A nanobody against a Spartinivicinus DUF5329 family protein

The starting design was a nanobody whose three CDR loops, helped by nearby framework residues, lay against a largely helical face of a DUF5329 family protein from Spartinivicinus. All structures and effects on binding described here were computed with a model, and none was measured.

Target sequence, possibly a single domain of the protein: MFNLVNKLLLMTTLFSLTIPTFSNSQADIANNESRAWGSEQQEEVAHLLEFVRNSACTMMRNGASHNSLEAAQHILNKYDYFKEDIQTTERFIQLAASRSTLTGKDYQVQCNNQPSVTSRDWLMTELQNFRSNQYQY

Starting nanobody: DVQLQASGGGSVQAGGSLRLSCVASQNISSFFTMGWYRQVPGSQRERVALINILGTSYAGSVEGRFTISRDNAKNSIYLQMNNLKPEDSAVYYCRASHGGIYWGQGTQVTVSS

Predicted starting complex, target first:
Amino acid sequence: MFNLVNKLLLMTTLFSLTIPTFSNSQADIANNESRAWGSEQQEEVAHLLEFVRNSACTMMRNGASHNSLEAAQHILNKYDYFKEDIQTTERFIQLAASRSTLTGKDYQVQCNNQPSVTSRDWLMTELQNFRSNQYQY
Amino acid sequence: DVQLQASGGGSVQAGGSLRLSCVASQNISSFFTMGWYRQVPGSQRERVALINILGTSYAGSVEGRFTISRDNAKNSIYLQMNNLKPEDSAVYYCRASHGGIYWGQGTQVTVSS
């Protein structure tokens, strides 16, 4: 189920993001198995959930502090709620892990001796790290 | 570090079945991405099937014929391979993604016409 006013805006943004510069048809996208939602995105999302769960970090949601286990479970619950609208790992981060559905406020993450960052930026960085390591071996 | 041992390969006639097993050296959780890959000589390893907290996925060439499963109590995953075809002949590798990427030693599957 769609969940918010942001869903309407996200639908518009998604059309803009998914079509912009590809030279050809959606057939090229469908023929690129590594770019479609499938096992690669499934592995990336599971990695991000494990990364959150095993972190020594605190997530701030709507002014309340949550430990890494609670944060991972919350994100997993939001994934289950939005999964039919999640076609990419980036959409997973956006819909399940970036901001409160209720208030629209961005989640903040505090890890040990580092400055607070948004959950969105934190997970996008980890996604890049993960992708950089996938071609090894 | 996670050590993985794959077994269950062998030779079968086309249309036959085999079941592969992979045992991990430590407790696995549903968050670990576990999977099966295969390789023929001269080619890169091809992803066959994955399982993790989000469910299962399969390469298109094996969907409907192969089933991956997990038994956390035995620290194991399995690949049930039905309706095998000669093009399924390969060395099959178990893989785990947990903080890093870990591979088992391969097990040979040979499907004759």

Numbering runs sequentially along each chain rather than by an antibody scheme. The nanobody's CDR1 covered target E43, L49, E50 and R53, while CDR2 sat around target S39, Q42, V45, A46 and Y79. CDR3 reached target E43, E50 and Q134, with framework contacts to target S39 and Y137 on the flanks. Every swap below was made in the nanobody, on the current lead.

The first round combined S57L in CDR2 with S97A in CDR3. S57 had rested on target S39 and hydrogen-bonded to Q42, while S97 had hydrogen-bonded to target E43. The variant was predicted to bind far worse. L57 still packed against S39 and Q42, but A97 made no lasting contact. Removing both hydroxyls probably cost useful bonds on this polar surface.

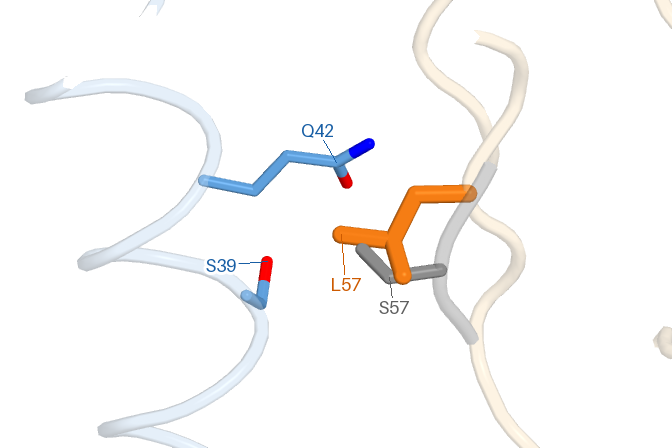
S57L beside target S39 and Q42, with the old side chain gray, the new one orange and target residues blue. These views use one predicted model apiece and draw its polar contacts as dashes; a bond that most other predictions lack is treated as absent in the text.

Next came I53M in CDR2 and H98F in CDR3. I53 had only grazed target A46, L49 and L76, and H98 had hydrogen-bonded to target E50. The pair was predicted to be very harmful. The model found no reliable placement for the nanobody, so no particular contact could be blamed.

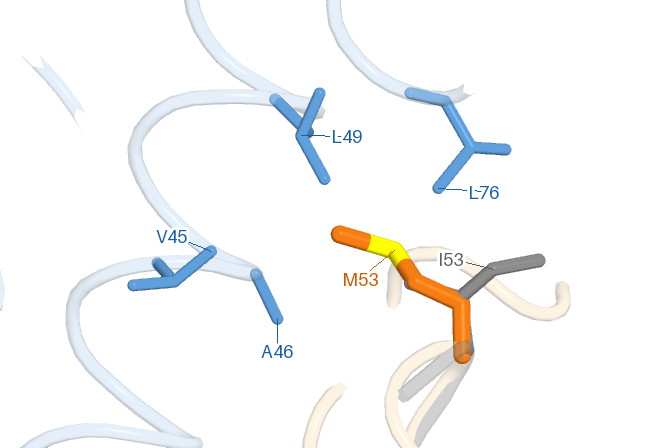
I53M, laid onto the earlier design's pose, with target V45, A46, L49 and L76.

I53L was then tried with T56D, whose threonine in CDR2 had brushed target Q42. Predicted binding was again far worse. L53 packed against target L76 and D56 stayed peripheral, but nanobody F31 and H98 both lost target E50. A local gain may have disturbed the fit of the other loops.

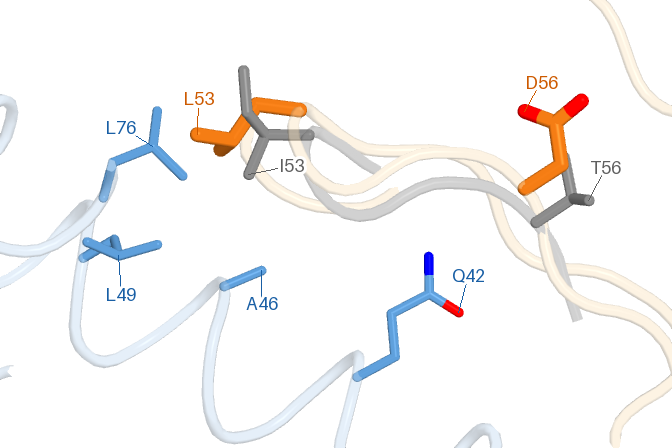
I53L and T56D with target Q42, A46, L49 and L76.

L50F and S57T changed two CDR2 residues resting on target S39, the serine also bonding to Q42. This design was predicted to bind worse. F50 extended to target E43 and T57 preserved the serine's contacts, yet nanobody N52 and G55 lost their side-chain and backbone bonds, respectively, to target Q42. The added bulk may have nudged the loop out of position.

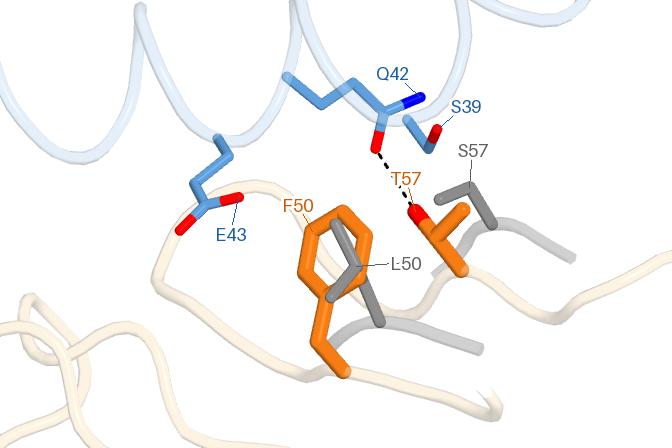
L50F and S57T with target S39, Q42 and E43.

Another round paired L50Y, again beside target S39, with R95K in CDR3, where the arginine had formed a salt bridge with target E43. The swaps were predicted to be strongly harmful, and no dependable pose emerged. Lysine keeps the charge but lacks arginine's broad hydrogen-bonding head, although the bulky tyrosine could equally have been responsible.

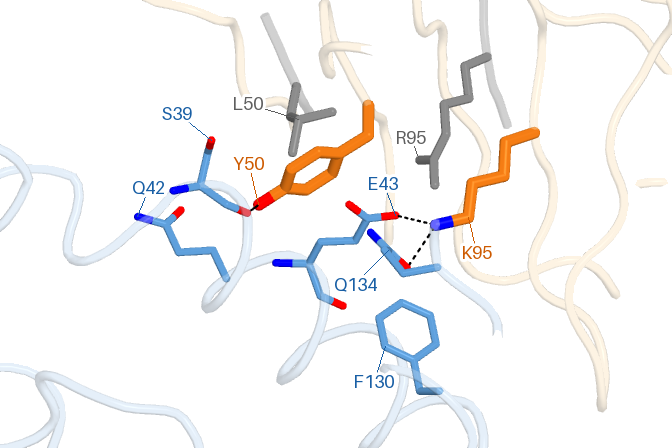
L50Y and R95K with target S39, Q42, E43, F130 and Q134.

F32S in CDR1 came with H98N. F32 had scarcely reached target E50, to which H98 was hydrogen-bonded. The result was predicted to bind better and became the current lead. The pose shifted: S32 settled against target H47 and E50, while N98 only skimmed H47. Nanobody F31 left the interface, but its I53 now packed on target A46 and L49, and its L50 on target E43. Smaller side chains plausibly allowed a closer seating.

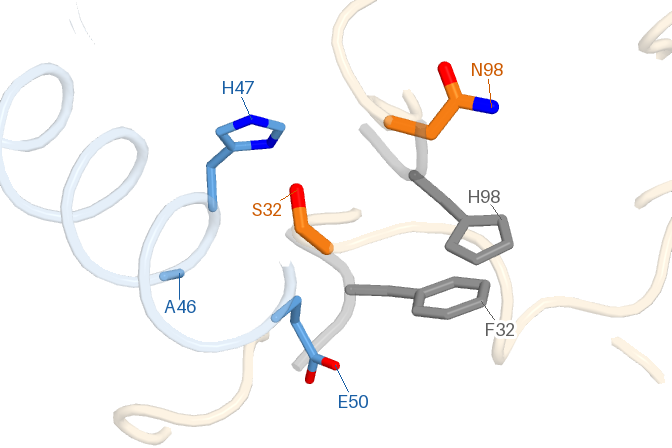
F32S and H98N with target A46, H47 and E50.

On this lead, L54I in CDR2 was combined with S97I. L54 had lain against target Q42, V45 and Y79, and S97 now just brushed target F130. Binding was predicted to be worse. I54 kept the same partners and I97 packed on target E43 and F130, so the contacts offered no clear explanation, though a hydrocarbon next to a carboxylate may have been a poor match.

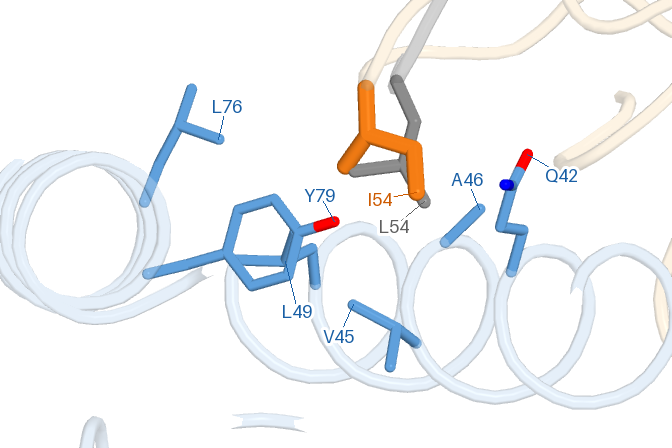
L54I with target Q42, V45, A46, L49, L76 and Y79.

The following round made M34L, at a CDR1 position with no lasting target contact, and S97R, near target F130. The pair was predicted to be helpful, and both swaps were carried forward. R97 formed salt bridges with target E40 and E43 and lay against F130, while L34 stayed out of contact. A long, positive side chain seemed well suited to this acidic patch, though an indirect contribution from L34 could not be excluded.

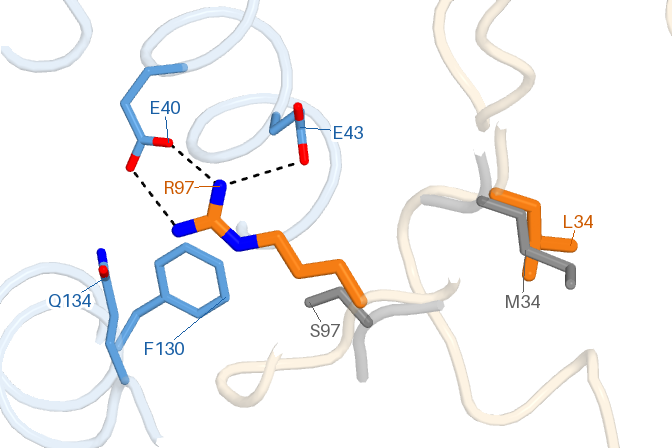
S97R and M34L with target E40, E43, F130 and Q134.

S32F and N98H then restored two original residues. S32 had been packing on target H47 and E50, with N98 lightly touching H47 and F130. The variant was predicted to bind much worse and could not be placed with confidence. This fitted the idea that one or both rings obstructed the shifted pose.

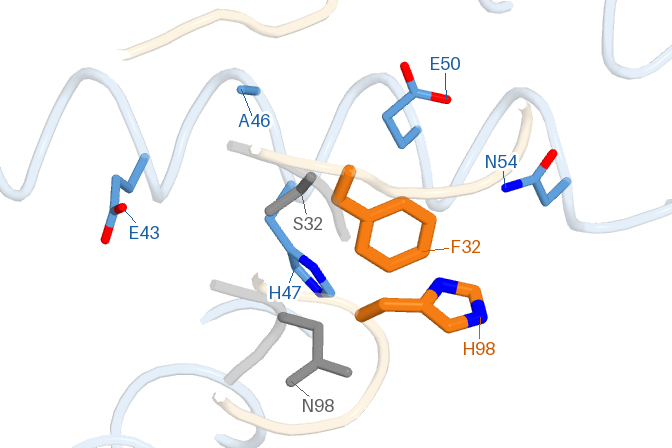
S32F and N98H with target E43, A46, H47, E50 and N54.

L54E accompanied R95K, altering the leucine on target Q42, V45 and Y79 and the arginine paired with target E43. The combination was predicted to be very harmful, with no trustworthy pose. Burying a carboxylate against valine and tyrosine would likely be costly, but R95K had now twice appeared in designs that lost their placement.

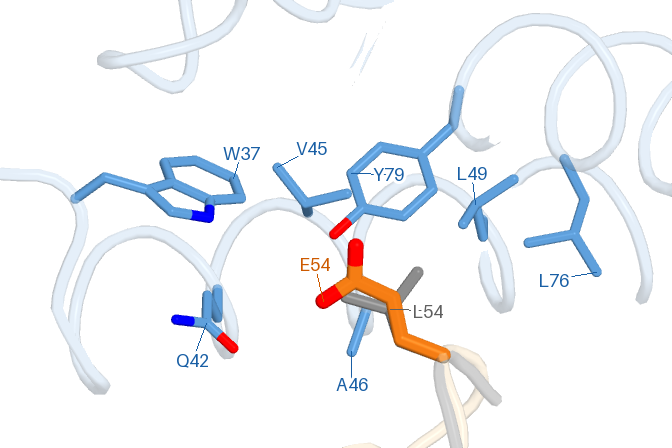
L54E, laid onto the earlier design's pose, with target W37, Q42, V45, A46, L49, L76 and Y79.

R97D and G99R both fell in CDR3. R97 had engaged target E40, E43 and F130, while G99 had grazed target F130, N133 and Q134. The design was predicted to bind worse. In an altered pose, D97 hydrogen-bonded to target H47 and R99 only brushed target N54. New bonds from nanobody R47 to target S39 and from nanobody R95 to target Q134 apparently did not offset the lost salt bridges.

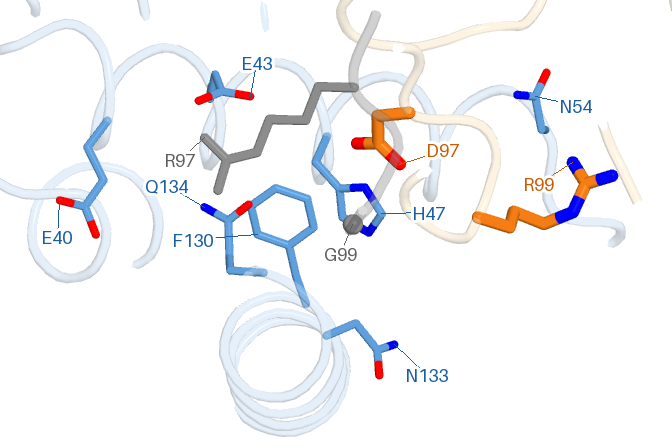
R97D and G99R with target E40, E43, H47, N54, F130, N133 and Q134.

Then came I53T, at the isoleucine on target A46 and L49, with Y102S in CDR3, whose tyrosine had skimmed target Y137. These swaps were predicted to be harmful. T53 kept both partners and S102 lost contact. Threonine's smaller, more polar surface probably suited the hydrophobic patch less well, although the missing tyrosine may also have mattered.

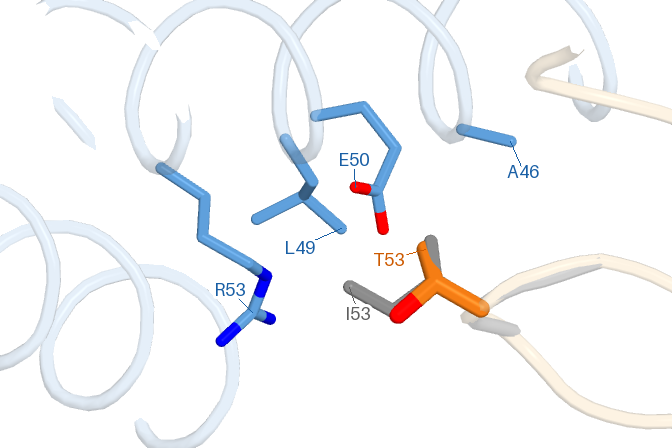
I53T, with the old binder laid onto the new pose, beside target A46, L49, E50 and R53.

S32R and Y102K placed positive charges where serine had packed on target H47 and E50 and tyrosine had brushed target Y137. Predicted binding became far worse. R32 retained the packing and added a hydrogen bond to H47, while K102 remained marginal. The contacts did not account for the drop, though arginine may have been too large for the site.

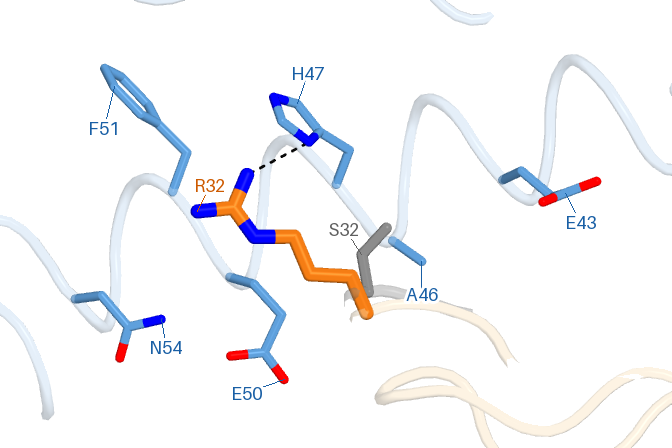
S32R with target E43, A46, H47, E50, F51 and N54.

S29L and S32D were both in CDR1, where S29 had no lasting contact and S32 lay on target H47 and E50. This variant was predicted to bind better and took over as the current lead. D32 kept the packing and hydrogen-bonded to H47, while L29 stayed off the target. A short carboxylate may have paired with the histidine without crowding it, but its effect was not separated from that of L29.

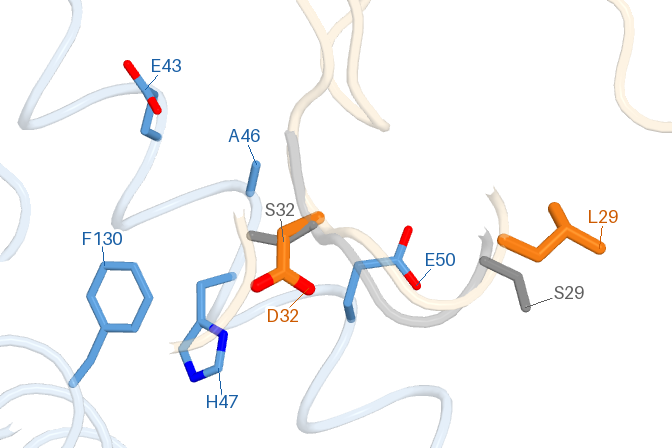
S32D and S29L with target E43, A46, H47, E50 and F130.

L50I was tried with R97S. L50 had packed on target E43, and R97, besides engaging target E40, E43 and F130, now hydrogen-bonded to Q134. The pair was predicted to be severely harmful. I50 rested on target S39 instead, and S97 kept only the Q134 bond. Loss of the charge pairing was the likeliest cause.

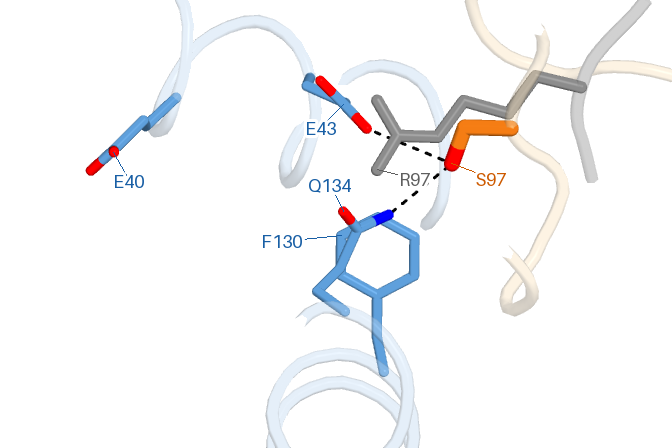
R97S with target E40, E43, F130 and Q134.

I53F, at the position facing target A46 and L49, was also paired with R97S, which removed the arginine from target E40 and E43. The design was predicted to bind far worse, and its pose was unresolved. The ring may have been too bulky, but the missing arginine offered an equally plausible reason.

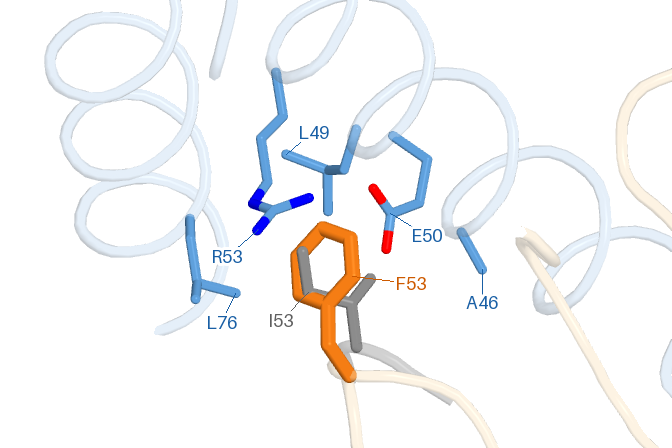
I53F with target A46, L49, E50, R53 and L76.

D32N and R97V replaced the aspartate bonded to target H47 and the arginine bridging target E40 and E43. Together they were predicted to be very harmful. N32 retained only its packing on target E50, V97 merely grazed target E43 and F130, and nanobody I53 slipped off target L49. Neutral side chains apparently could not sustain the same polar network.

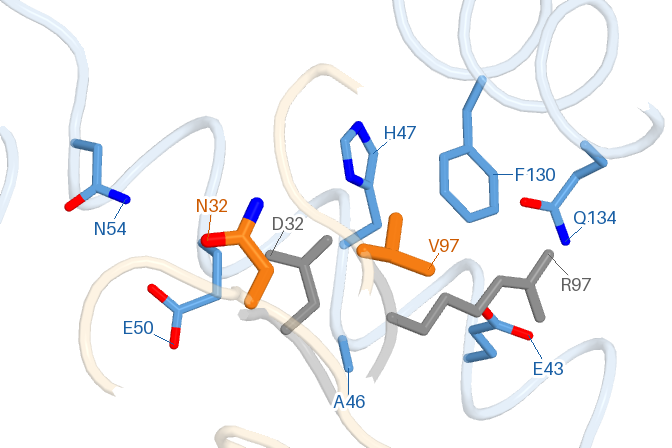
D32N and R97V with target E43, A46, H47, E50, N54, F130 and Q134.

The best design overall was therefore the lead from the S29L and S32D round. It differed from the start by S29L, F32D, M34L, S97R and H98N, and was predicted to bind far better, with a confidently modelled interface.

Final nanobody: DVQLQASGGGSVQAGGSLRLSCVASQNILSFDTLGWYRQVPGSQRERVALINILGTSYAGSVEGRFTISRDNAKNSIYLQMNNLKPEDSAVYYCRARNGGIYWGQGTQVTVSS

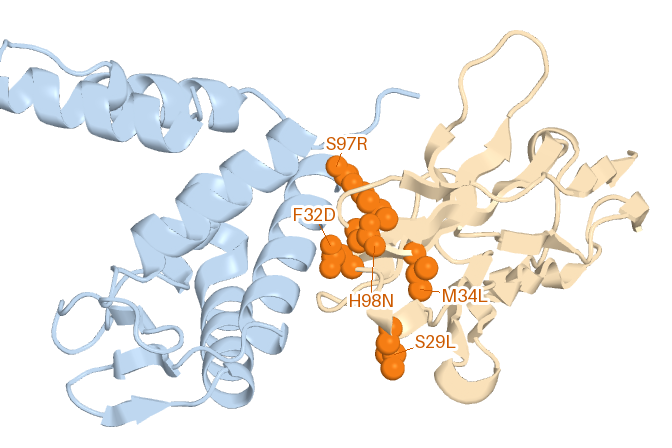
The final complex, with the target pale blue, the nanobody pale orange and side chains that differ from the start as orange spheres.

The predictions favored a binder that met the target's acidic E40 and E43 with arginines at positions 95 and 97, the latter also reaching target F130 and Q134. They favored a small polar residue at 32, with aspartate in the best design, against target H47 and E50, together with asparagine at 98. In CDR2 they favored leucine at 50 on target E43, isoleucine at 53 on target A46 and L49, and leucine at 54 on target Q42, V45 and Y79. Nanobody T33, R47, N52 and W103 completed the interface on target E43, S39, A46 and Y137, respectively.

The predictions argued against bulky residues at nanobody positions 32 and 50, a change of shape or polarity at 53 and 54, lysine at 95, and neutral or acidic residues at 97. Because every round changed two positions, these preferences remained inferences about individual side chains.